Substitutions in a nanobody designed against the epoxyqueuosine reductase QueH

The starting design was a 125-residue nanobody (VHH), modelled with its CDR2 and CDR3 loops against a strand of the bacterial epoxyqueuosine reductase QueH and the helices beside it. All structures and binding effects described here were inferred by computation, not observed in experiments.

Target sequence: MSRLLLHLCCGPCATYPVPHLRGLGYDVTGLWFNPNVQPEAEHAQRQASARRYAELAGLPLIVLPYETERFLAATAGHEERPERCRRCYRLRLEETARVARREGFDIFSTTLLISPYQDLLALRDIGQEAAERHGVQYYGHSMRRGYSQRGPLARQYGLYLQQYCGCAHSRAEREAQLLQSHNPRPAQRAAETLCEQSFPSREASRPDSMGDEGRRR

Starting nanobody sequence: QVQLQESGGGLVQAGGSLRLSCAASGRTFSDYNMGWFRKAPGKEREFVAAIEYDGRITYYADSVKGRFAFSRDNAKNTVYLQMNSLKPEDTAVYYCVATYLVFGPGGWNPRNGYWGQGTQVTVSS

Co-folded model of the target and the binder:
Amino acid sequence: MSRLLLHLCCGPCATYPVPHLRGLGYDVTGLWFNPNVQPEAEHAQRQASARRYAELAGLPLIVLPYETERFLAATAGHEERPERCRRCYRLRLEETARVARREGFDIFSTTLLISPYQDLLALRDIGQEAAERHGVQYYGHSMRRGYSQRGPLARQYGLYLQQYCGCAHSRAEREAQLLQSHNPRPAQRAAETLCEQSFPSREASRPDSMGDEGRRR
Amino acid sequence: QVQLQESGGGLVQAGGSLRLSCAASGRTFSDYNMGWFRKAPGKEREFVAAIEYDGRITYYADSVKGRFAFSRDNAKNTVYLQMNSLKPEDTAVYYCVATYLVFGPGGWNPRNGYWGQGTQVTVSS
Repeated sequence: MSRLLLHLCCGPCATYPVPHLRGLGYDVTGLWFNPNVQPEAEHAQRQASARRYAELAGLPLIVLPYETERFLAATAGHEERPERCRRCYRLRLEETARVARREGFDIFSTTLLISPYQDLLALRDIGQEAAERHGVQYYGHSMRRGYSQRGPLARQYGLYLQQYCGCAHSRAEREAQLLQSHNPRPAQRAAETLCEQSFPSREASRPDSMGDEGRRR
Repeated sequence: QVQLQESGGGLVQAGGSLRLSCAASGRTFSDYNMGWFRKAPGKEREFVAAIEYDGRITYYADSVKGRFAFSRDNAKNTVYLQMNSLKPEDTAVYYCVATYLVFGPGGWNPRNGYWGQGTQVTVSS
């Protein structure tokens, strides 16, 4: 059974990918490494949620130190989307590949692939580059078909649902959005719009089909 | 790579105490979570205690809670298991293990961990 190291961006984002990858025959271990999440108290809350999910799912989990200074260094001078987010992806995927090689995993992936709002092409390319550099394989296929299950499963399991992507810049963007609203809405859905391109996956650029972006059959 | 050497085992009367030590050789001891497992004759190897790399979180098997205390000294690359109020059923070979995996309440399987050679603890009635 191939051993897969799965980077967890949060607890809720793991609720579909873990059973999906196990269903494909992988022996899955989670990895917590999210230096992008600011402030430290928010990082601690998200880590606790991921640990809770790992316990419920019988998921072995590796937890690395927070090391937010690595995120600050990686994004210094590049604080705007999309470059900020690409550097964030690279930091986390490179570390995941490195740990995967060191600990004898065959392949790695990330729960970031569940989101219709993340740059899936960048995640594919950056993950593949990291895989080649470290001599491991990368599962880079979209898992966005499971995104609609994320919220309900998180509530079922009592997992923390974050209000912004993770970094201080994304927090500021969310706060600015709330201040500009004449009819304030609950903030729950805004947190699911993370470090994404301006292109949502729905109908903006694809008139023919909604399915199978990045997934192979 | 890390190599682990347990010490501090021996023979003790029921109700007595022992302190196990596990010394590590290697440059990155402070990166590892550490655990103790034990193997008694005719039984499966079982989880005893774990401590996370930074010492902030410890876990104990129900059978040893309140009697055993696990601590670490990263400056000396050593962990300690203080075993008090020992019972004959604590008789086993005790193994130290190092791993990057964290524990949950159900314990963990450190299959890819680095194991010591073990130290015998014998508790007589």

Numbering runs sequentially along each chain and follows no antibody scheme. In CDR3, V102 formed a backbone-to-backbone hydrogen bond with target L61 and packed against target L61 and V63. Nearby, binder Y100 lay against target I62, R102 and E103, binder L101 against target P60 and I62, and binder P105 against target E55. In CDR2, E52 formed a salt bridge with target R51, and Y53 rested on target P65. Each trial was compared with the parent sequence, meaning the best design up to that point.

Trial 1 made Y53Q, replacing the CDR2 ring that rested on target P65 with a flexible amide. Predicted binding was weaker, and the variant could not be placed reliably on the target. Aromatic rings pack well against proline, so losing that pairing was a plausible cause.

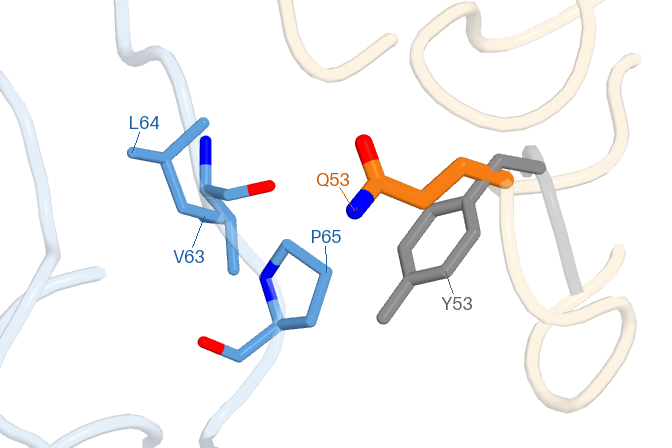
Y53Q near target V63, L64 and P65, with the old side chain in gray, the new one in orange and target residues in blue. Here and below, any dashes link polar atoms that lie close in one sampled model; the discussion ignores those that don't recur across predictions.

Trial 2 tested V102L, lengthening the CDR3 side chain that lay on target L61 and V63. The calculation disfavored it and gave no dependable pose. Valine suits an extended backbone, and the longer leucine may have disturbed the fit against the target strand.

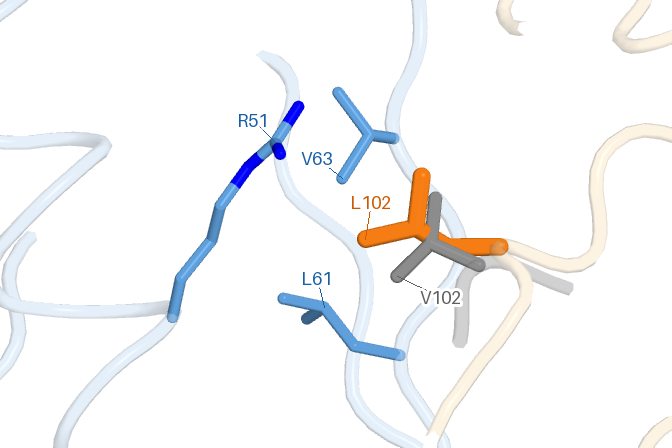
V102L beside target R51, L61 and V63.

In trial 3, Y59F removed the hydroxyl from a CDR2 tyrosine that only grazed target R51. The substitution was predicted to be harmless but brought no gain and was not kept. F59 had no consistent target contact, suggesting that the hydroxyl had contributed little.

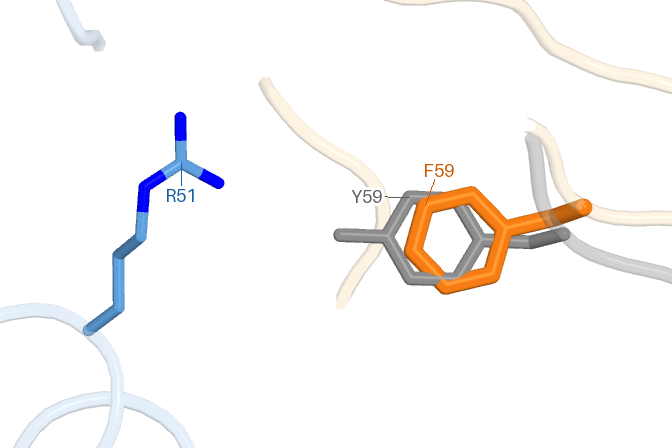
Y59F with target R51.

Trial 4 reversed a charge in CDR1 with D31R, where the aspartate had made no lasting contact. Predicted binding was stronger, and D31R entered the parent sequence. R31 packed against target P65 and formed salt bridges with target E67 and E95, which probably outweighed repulsion from nearby target R70. Binder Y100 also gained contact with target L64 and V99 while losing target R102.

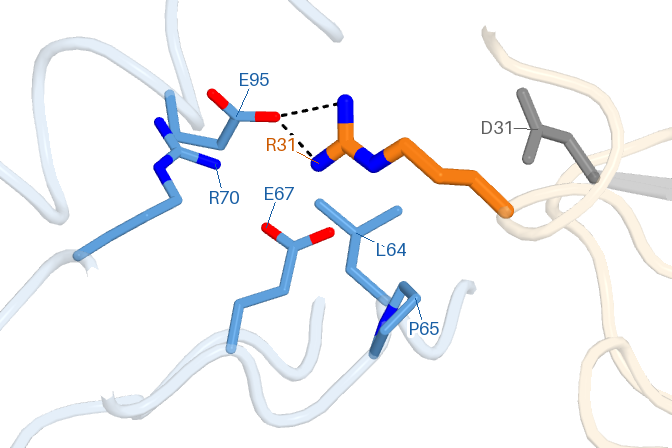
D31R among target L64, P65, E67, R70 and E95.

Trial 5 combined I57L and Y59K, at two CDR2 positions that each brushed target R51. The pair was predicted to be harmful, and its placement was uncertain. A lysine near that arginine could have been repelled, but its effect could not be separated from that of I57L.

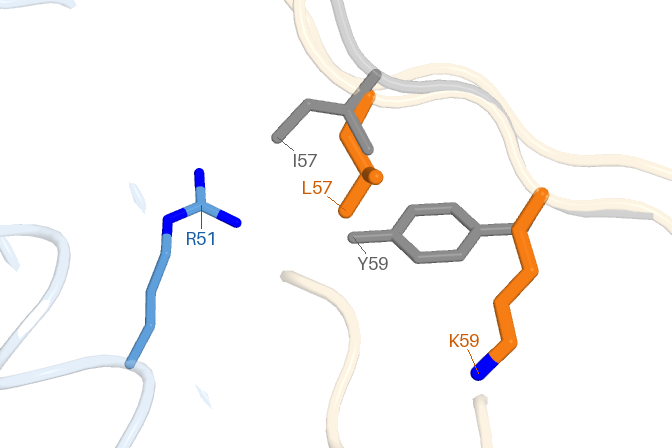
I57L and Y59K near target R51, with the variant laid onto the parent's pose.

Trial 6 paired Y53I, at the ring on target P65, with R56K, at a CDR2 position lacking a regular target partner. Predicted binding was much weaker, with no reliable pose. If position 53 was responsible, a branched hydrophobic side chain was a poor replacement for a flat ring.

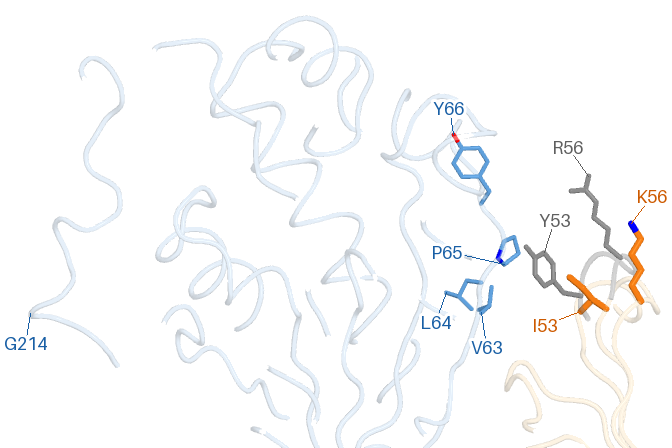
Y53I and R56K with target V63, L64, P65 and Y66.

In trial 7, Y100N put a small polar residue in place of the CDR3 tyrosine that contacted target I62, L64, V99 and E103. The calculation strongly disfavored it. No trustworthy complex emerged, but asparagine would probably have covered this largely hydrophobic patch poorly.

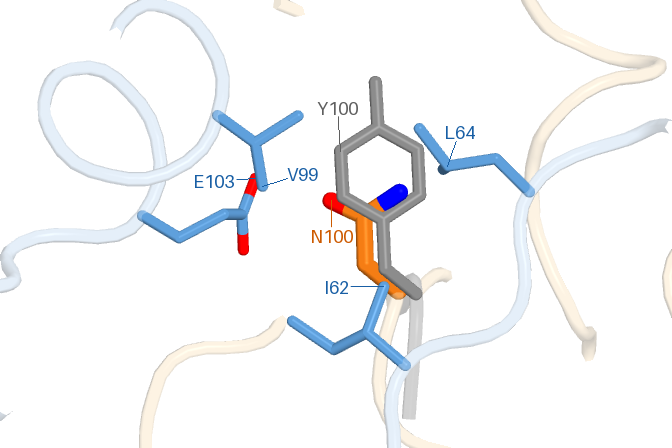
Y100N laid onto the parent's pose, beside target I62, L64, V99 and E103.

Trial 8 enlarged two side chains through Y59W and L101Y, where the tyrosine had skimmed target R51 and the CDR3 leucine had rested on target P60. Together they were predicted to be very harmful, and the binding mode was unresolved. Crowding beside the target strand was one possible cause, although neither substitution was tested alone.

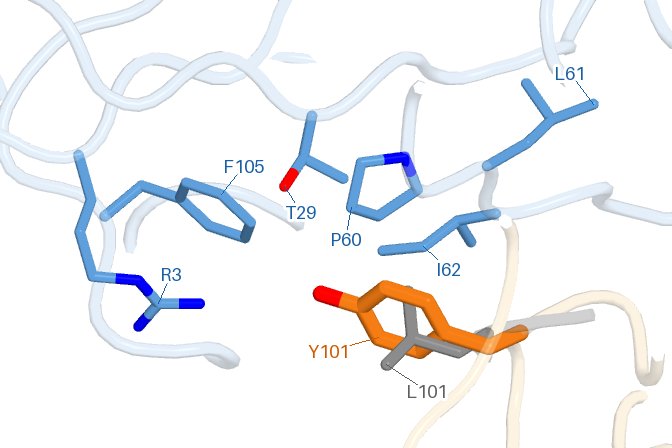
L101Y near target T29, P60, L61 and I62.

Trial 9 made Y100F, keeping the ring that lay against target I62, L64, V99 and E103 but removing its hydroxyl. Predicted binding was much weaker, and no pose could be assigned with confidence. The contacts did not explain so large a loss, since no hydrogen bond had been identified for that hydroxyl.

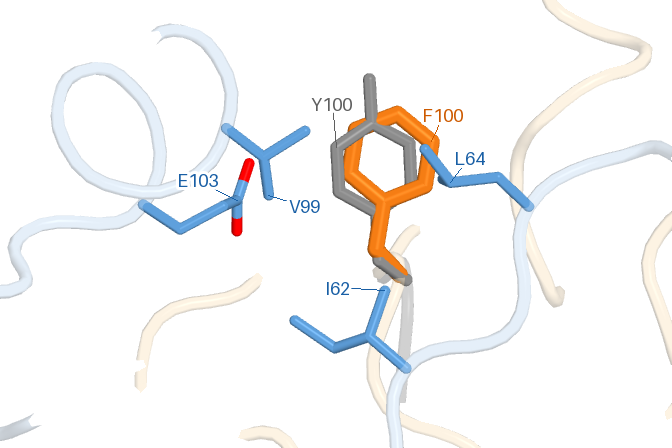
Y100F laid onto the parent's pose, with target I62, L64, V99 and E103.

Trial 10 introduced V102Q and R111Q in CDR3. The valine had been hydrogen-bonded and packed against the target strand, whereas the arginine had no persistent contact. The pair was heavily disfavored by the calculation and had no well-defined placement. A polar side chain on target L61 and V63 seemed the likelier cause, though R111Q may have contributed.

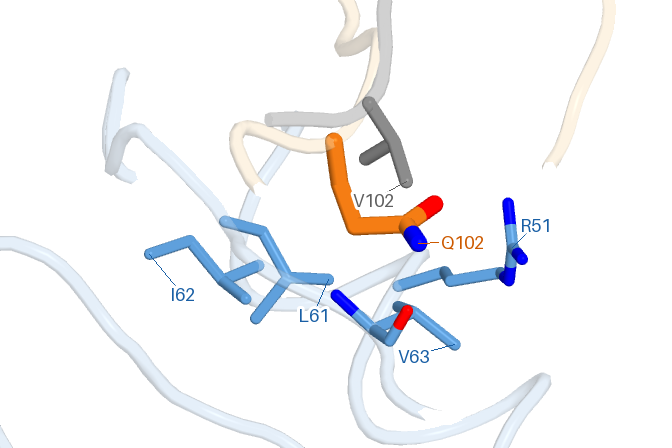
V102Q laid onto the parent's pose, near target R51, L61, I62 and V63.

Trial 11 joined Y53V, at the contact with target P65, to N112Y, at a CDR3 residue that lightly touched target R3 and E103. The combination was predicted to be very harmful and yielded no dependable structure. This agreed with the earlier losses of the ring at position 53, but added bulk at position 112 could also have mattered.

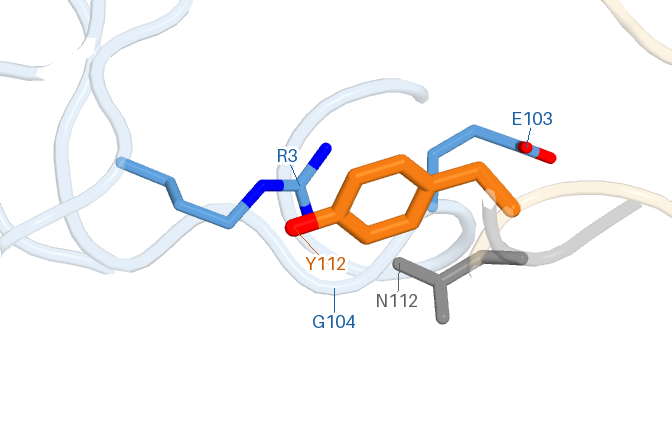
N112Y laid onto the parent's pose, near target R3, E103 and G104.

Trial 12 combined Y53F, which retained the ring on target P65, with P105G, which removed the CDR3 proline lying against target E55. The calculation favored the pair, and both were carried forward. The nanobody shifted, with F53 packing against target V63 as well as P65, and G105 only grazing target E55. Binder R31 lost its packing with target P65, and binder Y100 lost target L64 and V99. A less polar ring and a more flexible loop may each have helped, but neither could be credited alone.

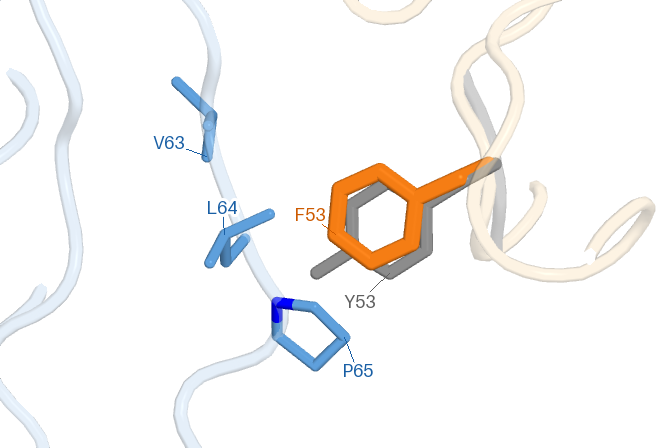
Y53F beside target V63, L64 and P65, with the old binder laid onto the new pose.

In trial 13, G104T added a side chain at a CDR3 glycine that had no stable target contact. Predicted binding was weaker. The pose moved, and binder R31 regained target P65, but T104 made only marginal contact with target A54, L59 and L61. Threonine may have restricted the loop while adding little packing in return.

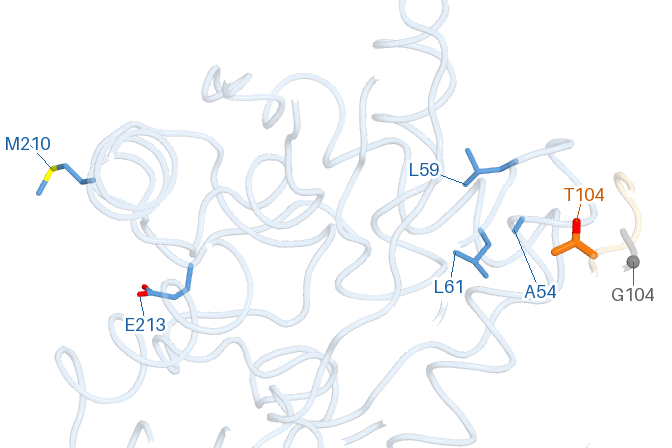
G104T near target A54, L59 and L61.

Trial 14 made Y100L, replacing the ring that now lay against target I62 and E103 with an aliphatic side chain. It was predicted to be helpful and joined the parent sequence. L100 kept both contacts, the pose shifted again, and binder R31 gained packing against target L64. Leucine may have offered a compact hydrophobic shape that neither asparagine nor phenylalanine could, although those were tested in an earlier parent that sat differently.

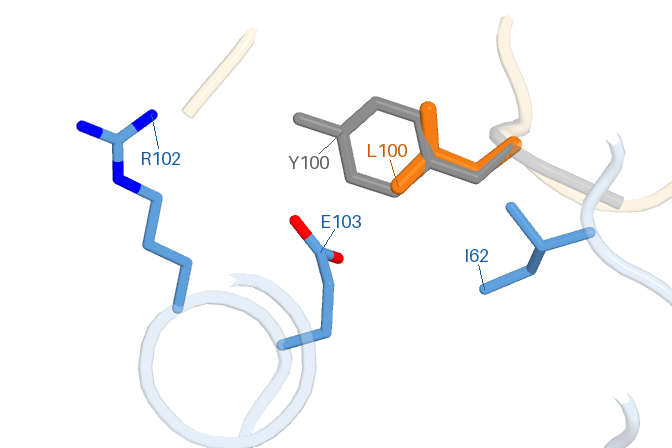
Y100L beside target I62, R102 and E103.

Trial 15 tested Y59H, at the CDR2 tyrosine on the fringe of target R51. Predicted binding was essentially unchanged, and the parent sequence was retained. H59 made no sustained contact, and binder L101 lost its packing with target L61. As with Y59F, the result suggested a peripheral position.

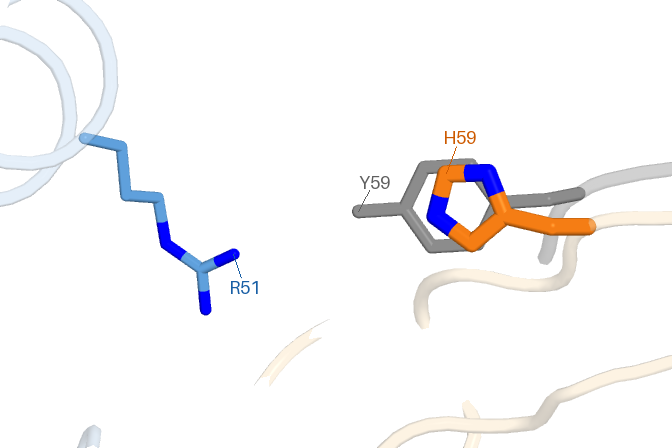
Y59H with target R51.

Trial 16 combined R31F and G105S. The arginine had packed against target L64 and P65 and formed a salt bridge with target E95, close to target R70, while the glycine had scarcely reached target E55. The calculation disfavored the pair. F31 retained only target P65, whereas S105 packed against target P60 and L61 and hydrogen-bonded to the L61 backbone. Losing the salt bridge plausibly cost more than the serine gained, though the two effects were not separated.

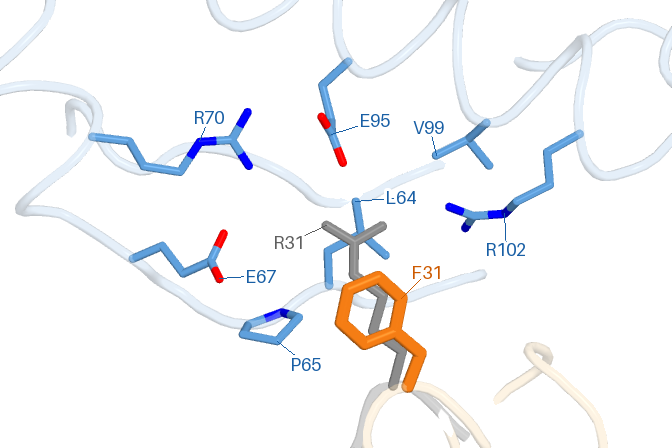
R31F among target L64, P65, E67, R70 and E95.

Trial 17 made F53Q, replacing the ring that covered target V63 and P65. The substitution was predicted to be harmful. Q53 formed a hydrogen bond to the backbone of target V63, but the ring's packing disappeared and binder R31 lost target L64. One polar contact apparently did not compensate for the aromatic surface.

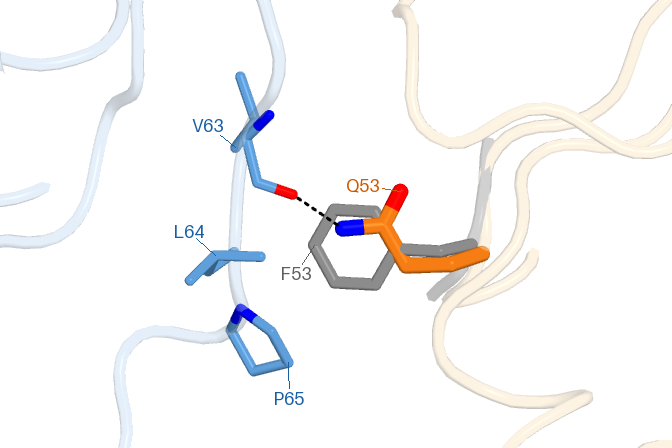
F53Q beside target V63, L64 and P65.

The best design overall came from trial 14 and carried D31R, Y53F, Y100L and P105G. Its predicted binding was much stronger than that of the starting design, and its interface was modelled with confidence.

Final nanobody sequence: QVQLQESGGGLVQAGGSLRLSCAASGRTFSRYNMGWFRKAPGKEREFVAAIEFDGRITYYADSVKGRFAFSRDNAKNTVYLQMNSLKPEDTAVYYCVATLLVFGGGGWNPRNGYWGQGTQVTVSS

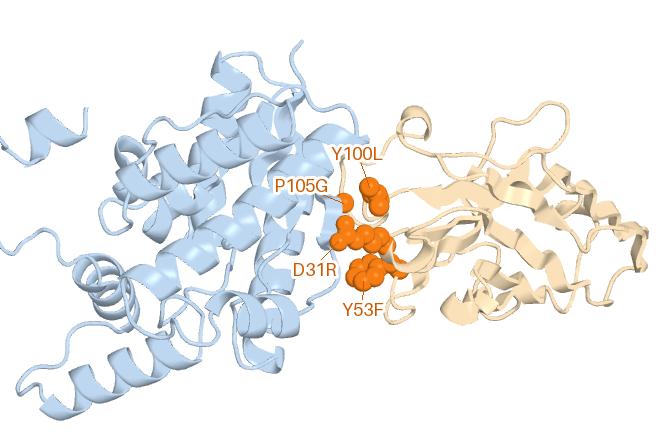
The final complex, with the target in pale blue, the binder in pale orange and the side chains that differ from the start as orange spheres.

The predictions favored a binder that covered the hydrophobic stretch from target P60 to P65 with closely fitting side chains. In CDR3, this meant valine at position 102, with its backbone paired to target L61, leucine at 101 against target P60 and L61, and leucine at 100 against target I62 and E103. In CDR2, it meant an aromatic ring at position 53 over target V63 and P65, with phenylalanine favored together with glycine at binder position 105. Complementary charges surrounded this core. Binder R31 paired with target E95, and binder E52 and R56 paired with target R51 and E40 respectively, although those two bridges were not tested in isolation.

The changes to avoid, according to the calculation, were loss of the ring at binder position 53, a longer side chain at 102, asparagine or phenylalanine at 100, and threonine at 104. Variants that replaced R31 or enlarged L101 were also disfavored, each alongside a second substitution. Position 59 tolerated phenylalanine or histidine without benefit, and new hydrogen bonds to the target backbone did not rescue variants that gave up the aromatic packing or the CDR1 salt bridge.